Engineer: This site sets two chemical demands at once. Arginines and lysines offer positive charge, while tyrosines and leucines between them offer greasy, partly aromatic surface. How does one small binder answer both? The target is a putative phage-associated protein from Butyricimonas faecihominis, and the binder is a 63-residue miniprotein.
Target sequence: MKSEAIALANYFVDLAKRDNKPLRQWGLMKRVYITYGFYLALYDKSILDPTVDRVEAWDKGPVITTVQEQFKYYKGDITGKASIGDETPELTDNSVKAVADMVWKRYTGYTDQQLVDLLHREGTPWSLCYRKGANATIPDLYTKTYYLKIVENLRARKANEQ
Starting binder: DDEDDAEDANNSEDNISDEEAAKISDELVSGGMTKKDKMKAMKSGKLKSFTMLQLKALHERLQ

Backbone model:
């Protein structure tokens, strides 16, 4: 699958504008990572291309390096989409949009710091990989397994309500 | 919802004991499967009952 990382980031910029909500680079980054994790769990596919995208454990949590490169110069609210040459990447896959919409809704009440704290908790893929200064790779196996557990818990809760 | 994702993942009732995880890990490591097939089995989601620490331990043994 061609990398959807930048297109997904741009989609969240659109959702933030639609909802008149501020979006900063770390909040954007964490929402993209969380979407990547849920998509692995739900579709057994990656939205990333490992030849260009790296997923790394940084001090402030998981980083998808291609997204970081595009948005790193924002000191405040993100006001525009990333462009690659003359193109502004956009999502065309409805399954990716659907997962992004779910993530946007699920974490709408989280501040950037709350998302960082969530992804720093013990037992997260980041916590298993993080070493200060190392920018260590977070294997997709760890991310997939973590989000599978969350998905299965949600499914079990729904089944018990019937 | 006040519960967070990490609590859901870490406290899943489907998580197995360290003793059960070690037995399964030993069988996977000592089996006749290639490294490629072992990694494929890990990525298939069949190890979703492992805690994340058990998964990391198995992953490191298979490297």
């Amino acid at each position: 699958m061609k990398s959807e990382a930048i297109a997904l980031a741009n989609y969240f910029v659109d959702l933030a504008k639609r909802d008149n909500k501020p979006l900063r680079q770390w909040g954007l980054m964490k929402r993209v990572y969380i979407t990547y994790g849920f998509y692995l769990a739900l579709y057994d596919k990656s939205i990333l291309d490992p030849t260009v995208d790296r997923v790394e454990a940084w001090d402030k949590g998981p980083v998808i390096t291609t997204v970081q490169e595009q948005f790193k110069y924002y000191k405040g609210d993100i006001t525009g989409k990333a462009s690659i040459g003359d193109e502004t990447p956009e999502l065309t896959d409805n399954s990716v949009k659907a997962v992004a919409d779910m993530v946007w809704k699920r974490y709408t009440g989280y501040t950037d710091q709350q998302l960082v704290d969530l992804l720093h908790r013990e037992g997260t893929p980041w916590s298993l990989c993080y070493r200060k200064g190392a920018n260590a790779t977070i294997p997709d196996l760890y991310t997939k397994t973590y989000y599978l557990k969350i998905v299965e818990n949600l499914r079990a809760r729904k089944a018990n309500e019937q | 919802d006040d519960e967070d994702d990490a609590e859901d993942a870490n406290n899943s009732e489907d998580n197995i004991s360290d003793e059960e995880a070690a037995k399964i890990s030993d069988e996977l490591v000592s089996g006749g499967m290639t490294k490629k097939d072992k990694m494929k089995a890990m990525k298939s989601g069949k190890l979703k009952s492992f805690t994340m620490l058990q998964l990391k331990a198995l992953h490191e043994r298979l490297q």

Analyst: Every structure and every verdict on binding here comes from computed interface scores, not laboratory measurement. In the starting model, the binder's acidic N-terminal loop faces target residues Arg106, Arg121 and Arg157. Binder Lys48 and Phe50 hydrogen bond through their backbones to target Lys149. The binder's third helix lays Met52, Leu55, Lys56 and His59 over target residues including Leu128, Leu141 and Tyr142.

Engineer: The first candidate combines D8N in the loop, M42I on helix 2 and K56I on helix 3. What happens?

Analyst: With D8N, M42I and K56I together, computed binding goes down sharply, so the start remains the current lead. Asp8 had bonded to target Asn153, Met42 had packed on Leu141, and Lys56 had reached the backbone of Leu128 while lying on Tyr142. The new model gives no trustworthy placement to compare. One plausible factor is that isoleucine cannot replace the hydrogen bond from Lys56, but the three mutations are not separated.

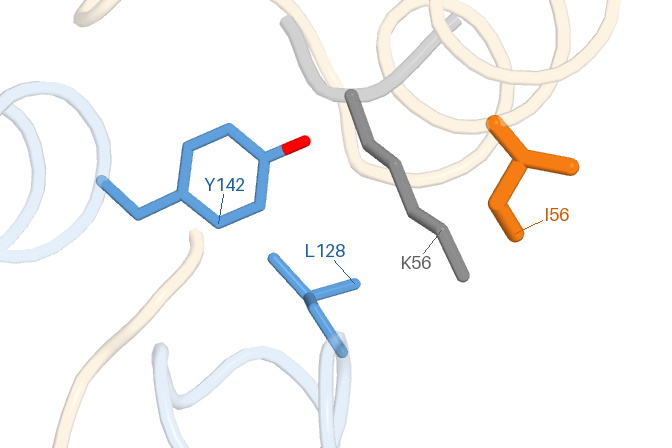
K56I beside target Leu128 and Tyr142, laid onto the earlier pose, with the old side chain gray, the new one orange and the target blue. These views use one predicted model apiece and draw its polar contacts as dashes; the discussion ignores those that don't recur across predictions.

Engineer: Now N10L in the loop, K43Q on helix 2 and K56L on helix 3, again on the starting design?

Analyst: The N10L, K43Q and K56L candidate ranks far lower, and the lead stands. Asn10 had used its side chain to bond the backbone of target Glu122. Lys43 had paired with Asp140, and Lys56 had bonded the backbone of Leu128. No reliable docked arrangement emerges to show what replaces them. Leucine cannot make the side-chain hydrogen bonds at 10 or 56, which may contribute, though blame cannot be divided.

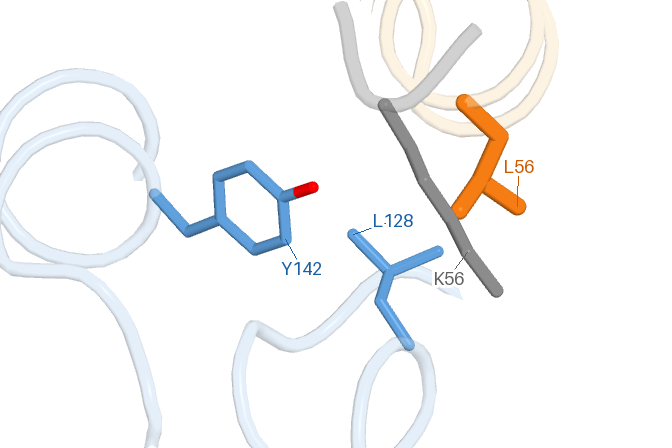
K56L beside target Leu128 and Tyr142, laid onto the earlier design's pose.

Engineer: Take one mutation alone: M52E, in the middle of the helix 3 contact surface.

Analyst: M52E is a much poorer predicted binder, and the current lead is unchanged. Met52 packs on target Gly123, Leu128, Tyr142, Thr145 and Tyr146. With glutamate there, the binder's position can no longer be modelled with confidence. The likely reason is that a charged side chain is a poor substitute in such a largely nonpolar, aromatic setting.

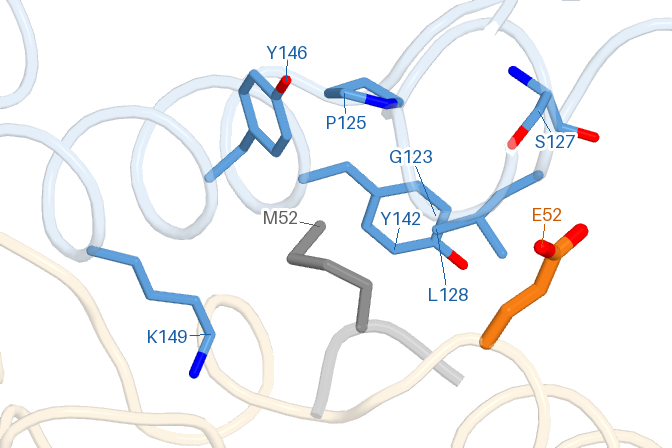
M52E laid onto the earlier pose, with target Gly123, Pro125, Ser127, Leu128, Tyr142, Tyr146 and Lys149.

Engineer: What about S44E on helix 2 with H59F on helix 3?

Analyst: Together, S44E and H59F make the modelled interface deteriorate badly, so neither is carried forward. Ser44 had only a slight contact with target Lys144. His59 did more, packing on Pro139, Leu141 and Tyr142 and hydrogen bonding to Tyr142. The prediction does not settle on a usable pose. Phenylalanine keeps an aromatic ring but loses the polar group that bonded Tyr142, a possible reason that the pairing leaves untested.

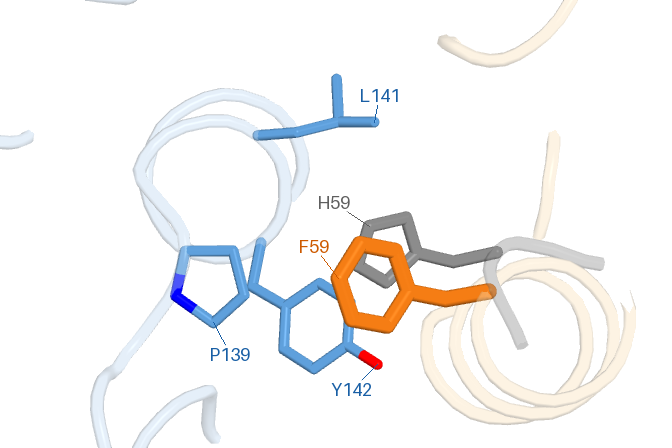
H59F beside target Pro139, Leu141 and Tyr142.

Engineer: The following candidate changes D4N in the loop, S44Y on helix 2 and K48Q in the later loop.

Analyst: D4N, S44Y and K48Q together rank lower, and the lead is kept. Asn4 loses Asp4's salt bridge with target Arg121, and Gln48 loses Lys48's bridge with Glu152 while keeping its backbone bond to Lys149. Tyr44 now packs on target Asp44. Glu7 gains a bridge to Arg106, but Asp5 gives up its own there, along with its contacts to Tyr107. Replacing two charged side chains with neutral ones may explain the drop.

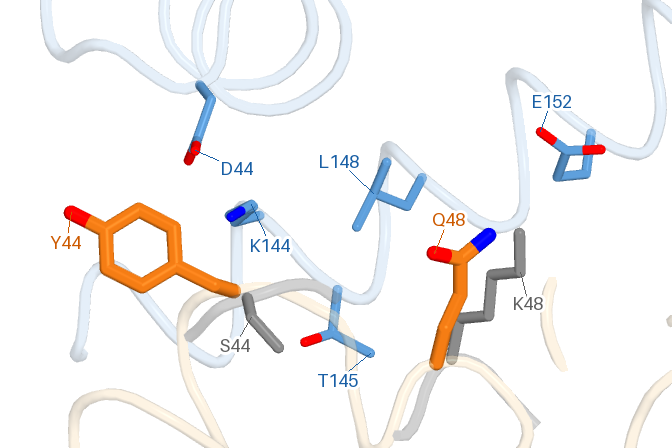
K48Q and S44Y with target Asp44, Lys144, Thr145, Leu148 and Glu152.

Engineer: Try L47I, at the edge of the interface, with M52V at that central helix 3 position.

Analyst: L47I plus M52V leaves computed binding essentially level, so the lead does not change. Residue 47 goes from a faint touch on target Thr145 to no steady contact. Val52 loses Gly123 but still packs on Leu128, Tyr142, Thr145 and Tyr146. Elsewhere, Lys43 loses its bridge with Asp140. Valine is smaller than methionine but still nonpolar, which probably helps it fit here.

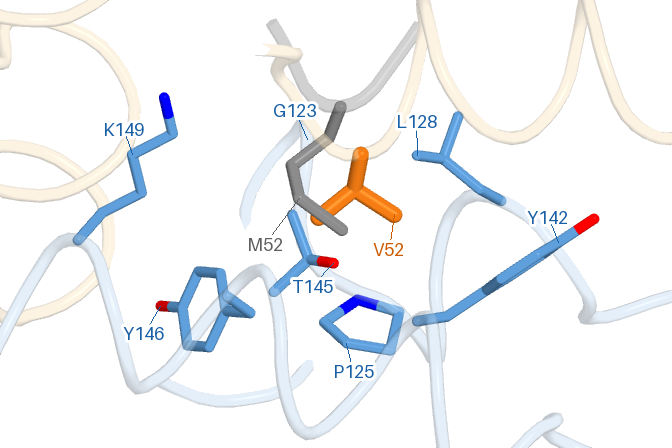
M52V with target Gly123, Pro125, Leu128, Tyr142, Thr145, Tyr146 and Lys149.

Engineer: And L53M alone, next door on helix 3?

Analyst: L53M makes no meaningful difference to the predicted ranking, and the lead remains as it was. Both leucine and methionine only brush target Leu128, while neighboring Met52 gains packing on Lys149. Swapping one nonpolar side chain for another at a light contact probably changes too little to matter.

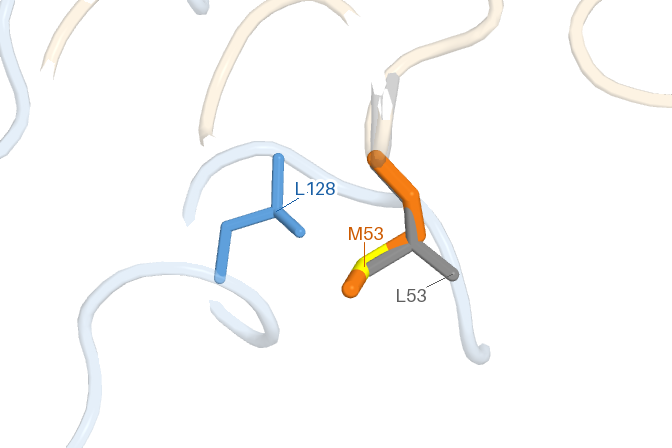
L53M beside target Leu128.

Engineer: Next is A6D in the acidic loop, paired with M39A on helix 2.

Analyst: The A6D and M39A candidate is a poorer predicted binder and is set aside. The pose shifts. Asp6 gains a salt bridge with target Arg157, and its backbone bonds Asn153 instead of Tyr146. Glu7 takes over Asp5's contacts with Arg106 and Tyr107. Ala39 loses Met39's slight touch on Leu141. The contacts do not really explain the result, since an added charge pair comes with a lower rank.

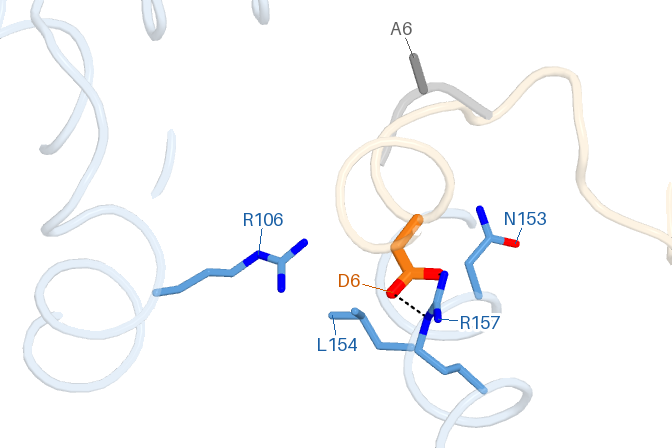
A6D with target Arg106, Asn153, Leu154 and Arg157, the old binder laid onto the new pose.

Engineer: What do A6E, A9V and K56I do together?

Analyst: A6E, A9V and K56I send the candidate far down the computed ranking, leaving the lead in place. Ala6 had packed on target Arg121 and bonded Tyr146 through its backbone, Ala9 had packed on Tyr146 and Lys149, and Lys56 had bonded the backbone of Leu128. The new complex is too uncertain to read. Losing the lysine's hydrogen bond is again a plausible contributor, but this combination cannot show which mutation does the harm.

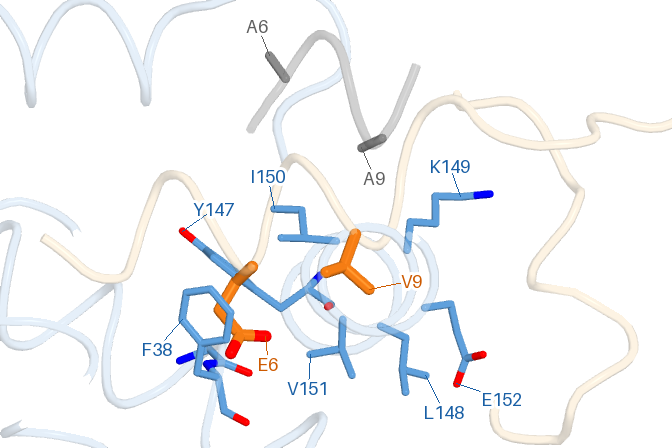
A6E and A9V laid onto the earlier pose, with target Gly37, Phe38, Tyr147, Leu148, Lys149, Ile150, Val151 and Glu152.

Engineer: Can K56S isolate that position?

Analyst: Yes. K56S on its own lowers computed binding, though less drastically than the groups containing K56I or K56L, and the lead holds. Ser56 still packs on target Leu128 and Tyr142, but the hydrogen bond to the Leu128 backbone disappears. Serine is polar but much shorter than lysine, so it probably cannot stand in for that longer side chain.

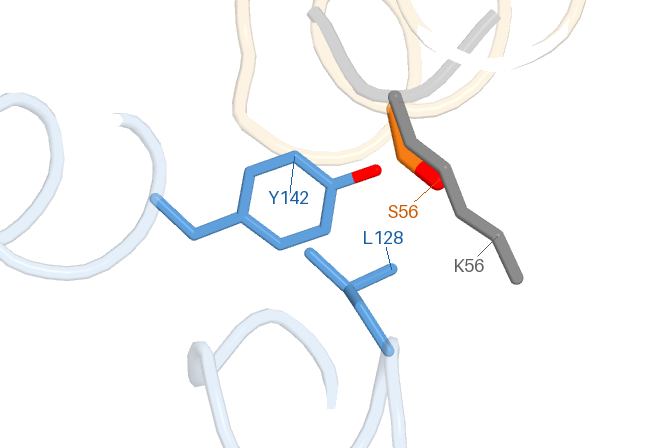
K56S beside target Leu128 and Tyr142.

Engineer: Now A9I alone, in the N-terminal loop.

Analyst: A9I ranks higher and becomes the current lead. Ala9 packed on target Tyr146 and Lys149; Ile9 keeps both and adds Ile150. Met52 also gains packing on Lys149, although Asp5 loses its contacts with Tyr107 and Leu118. The larger nonpolar side chain probably covers more of this patch, enough to offset those losses in the model.

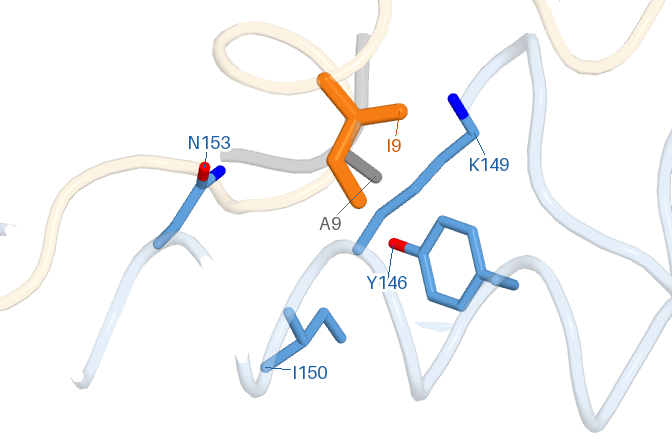
A9I beside target Tyr146, Lys149, Ile150 and Asn153.

Engineer: Starting from that lead, what about I9M with L55F on helix 3?

Analyst: I9M and L55F together give a poorer predicted binder, so Ile9 and Leu55 stay. Met9 packs on the same three target residues as Ile9, and Phe55 retains Leu55's contacts with Leu141, Tyr142 and Thr145. The losses lie elsewhere: Ala6 no longer packs on Arg121, nor His59 on Pro139 and Leu141. The bulkier phenylalanine may disturb its surroundings, but the pair does not prove it.

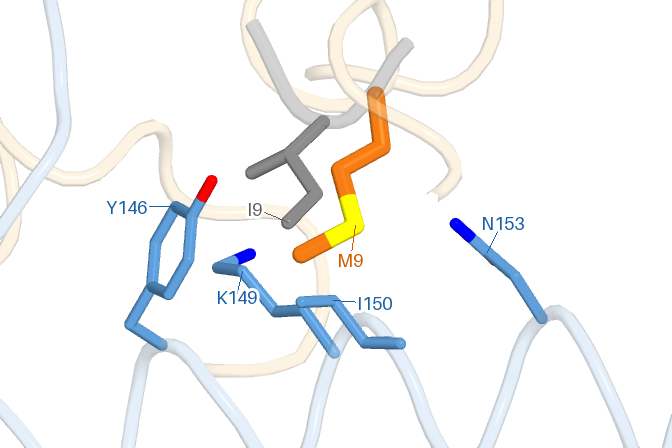
I9M beside target Tyr146, Lys149, Ile150 and Asn153.

Engineer: Consider three loop mutations together: D2E, A6P and D8E.

Analyst: The D2E, A6P and D8E candidate ranks lower, and the A9I design remains the lead. Glu2 loses Asp2's bridge to target Arg106. Glu8 trades Asp8's bridge to Arg157 for a backbone bond to Asn153. Pro6 retains only a faint contact with Arg106, while Asp5 switches its charge pairing from Arg106 to Arg121. The net loss of pairing with the arginines is a reasonable explanation, not a verdict on any single mutation.

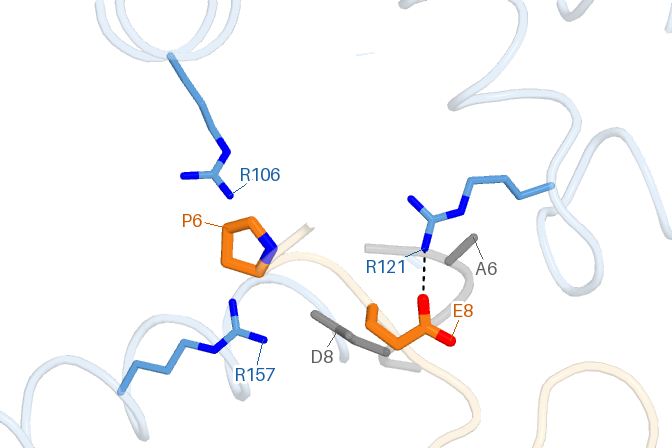
A6P and D8E with target Arg106, Arg121 and Arg157, the old binder laid onto the new pose.

Engineer: On helix 2, M42V comes with K43D, which reverses a charge.

Analyst: With M42V and K43D, the modelled interface improves, and this candidate becomes the current lead. Val42 still packs on target Leu141. Asp43 gives up Lys43's bridge with Asp140 and its packing on Leu141, but forms a salt bridge with Lys144 and keeps the backbone bond there. It also sits near Asp44, a like charge. Attraction to Lys144 may outweigh that repulsion, though the two mutations are not tested apart.

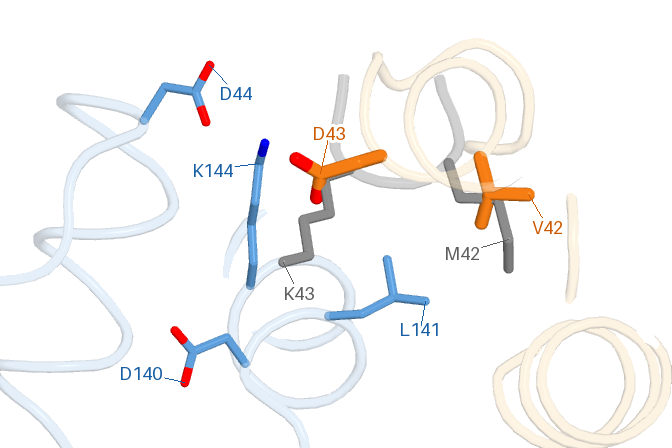
K43D and M42V with target Asp44, Asp140, Leu141 and Lys144.

Engineer: Does H59K work as a single mutation on this lead?

Analyst: H59K is a far poorer predicted binder, so His59 is retained. The histidine packs on target Pro139, Leu141 and Tyr142 and hydrogen bonds to Tyr142. With lysine, the complex has no dependable pose. Lysine removes the aromatic ring and brings a full positive charge, but the old contacts alone do not explain so large a fall.

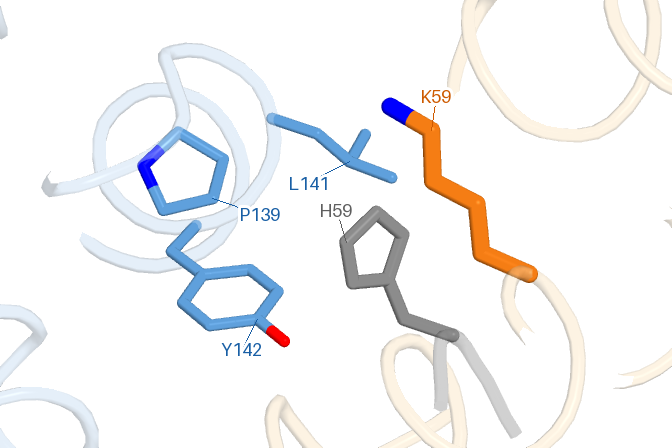
H59K beside target Pro139, Leu141 and Tyr142.

Engineer: Next, F50Q in the loop with K56V on helix 3.

Analyst: F50Q and K56V together cut computed binding severely, and the lead is unchanged. Phe50's recorded bond to target Lys149 comes from its backbone, so the side-chain swap does not obviously remove it. Lys56 bonds the Leu128 backbone through its side chain, which valine cannot do. That may matter, but the pose is unresolved and the effects remain entangled.

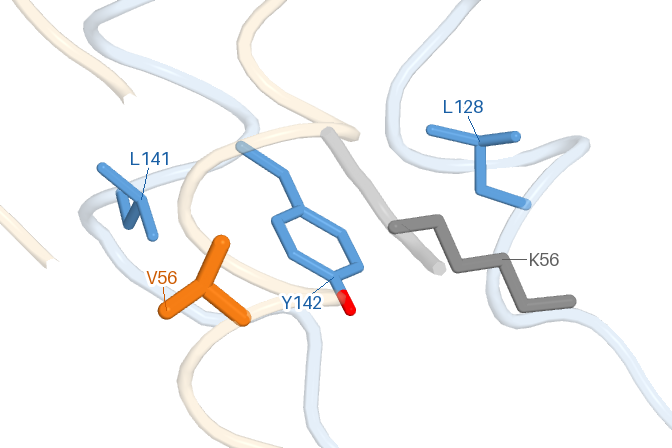
K56V laid onto the earlier pose, with target Leu128, Leu141 and Tyr142.

Engineer: The next candidate brings A6P back, now with K38F on helix 2 and H59E on helix 3.

Analyst: A6P, K38F and H59E together make a better predicted binder, and the candidate becomes the current lead. Pro6 keeps Ala6's backbone bond to target Asn153 and packing on Leu154, adding Arg157. Phe38 lightly touches Leu141 and Tyr142, where Lys38 had no steady contact. Glu59 keeps the hydrogen bond and packing on Tyr142 but loses Pro139 and Leu141. Leu55 also loses packing, while Met39, Val42 and Leu53 gain some. Added nonpolar surface at 6 and 38 may help, but no single mutation earns the credit.

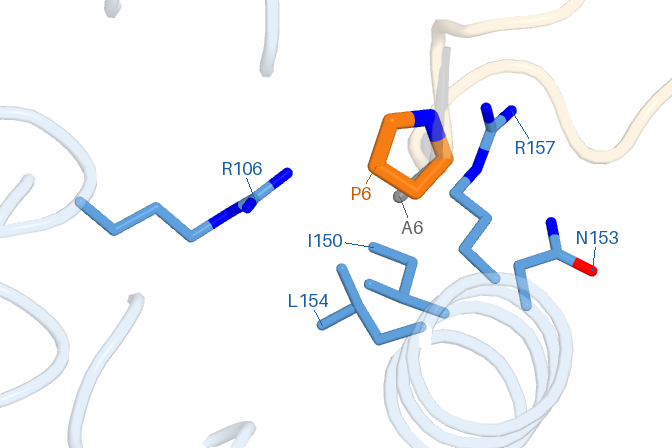
A6P with target Arg106, Ile150, Asn153, Leu154 and Arg157.

Engineer: From there, does L47F add anything?

Analyst: L47F is predicted to perform about the same, so the lead keeps Leu47. Neither side chain holds a steady contact with the target, although Asp43 gains packing on Leu141. A larger aromatic group probably brings little when it does not meet the partner.

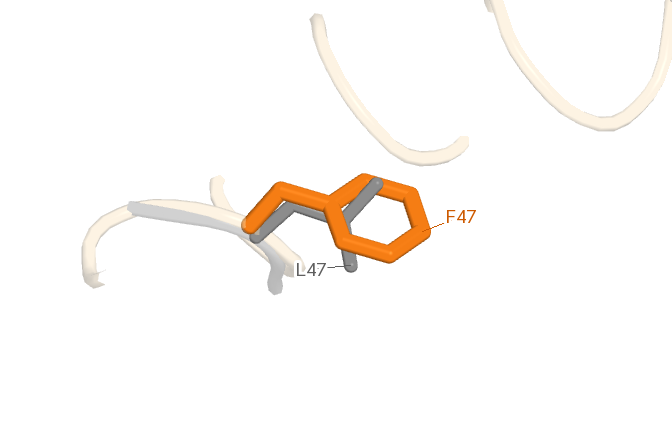
L47F, with no target residue close enough to be drawn.

Engineer: And K48A with M52I?

Analyst: K48A and M52I together rank far lower, and the lead survives intact. Lys48 bonds target Lys149 through its backbone, while Met52 packs on Gly123, Leu128, Tyr142, Thr145, Tyr146 and Lys149. No firm pose shows what becomes of those contacts. Isoleucine is still nonpolar, and alanine still has a backbone, so the contacts do not explain the scale of the drop.

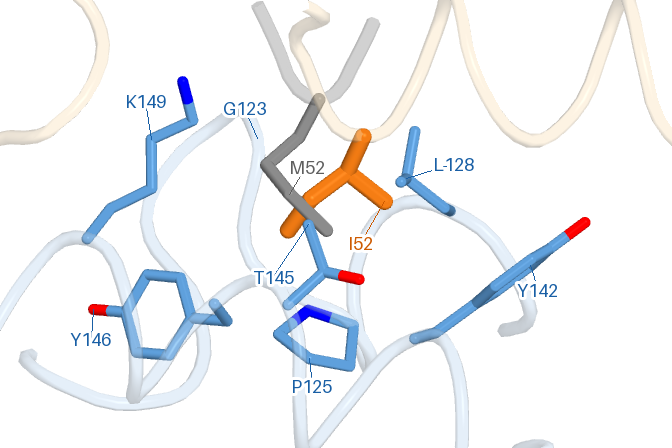
M52I with target Gly123, Pro125, Leu128, Tyr142, Thr145, Tyr146 and Lys149.

Engineer: Which design stands at the end, and how does it compare with the start?

Analyst: The best is the A6P, K38F and H59E candidate, which also carries A9I, M42V and K43D. It ranks far above the starting design, with a confidently modelled interface, though whether it binds in reality is unknown.
Final binder: DDEDDPEDINNSEDNISDEEAAKISDELVSGGMTKKDFMKAVDSGKLKSFTMLQLKALEERLQ

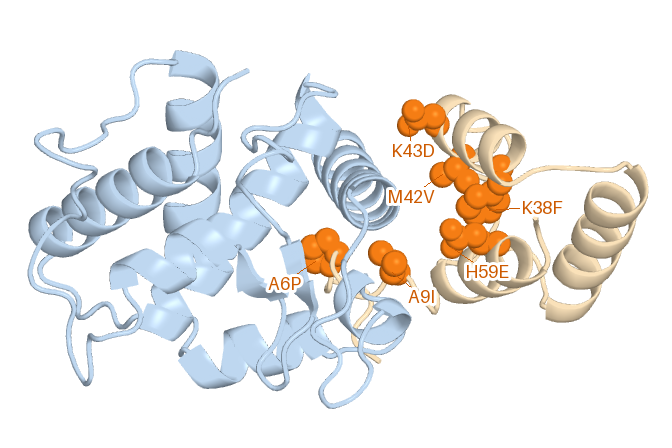
The whole final complex, with the target pale blue, the binder pale orange and the side chains that differ from the start shown as orange spheres.

Engineer: What does this target want from a binder?

Analyst: The predictions favor an acidic N-terminal loop. In the final model, Asp4, Asp5 and Glu7 pair with target Arg157, Arg121 and Arg106. More acid is not automatically better, because the groups containing A6D or A6E fall. Proline at 6 appears in both a weaker and a stronger group, so its value depends on context or companions.

Position 9 favors a nonpolar side chain larger than alanine. Isoleucine is the clearest gain, since it is tested alone; valine and methionine appear only in weaker groups.

On helix 3, position 52 favors a nonpolar side chain, ideally the original methionine. Glutamate alone is strongly disfavored, valine holds level in a pair, and isoleucine falls in one. Position 56 favors lysine: serine alone is worse, and every group with a purely nonpolar replacement drops sharply. At 59, glutamate is compatible with the best design, while lysine alone is strongly disfavored and phenylalanine falls in a pair.

On helix 2, valine at 42 and aspartate at 43 are favored as a pair, with Asp43 facing target Lys144. Positions 47 and 53 appear tolerant of the nonpolar swaps tried. The main things to avoid are a charge at 52 and the loss of lysine at 56. Where mutations arrive together, testing them singly is the next step before treating any of them as a rule.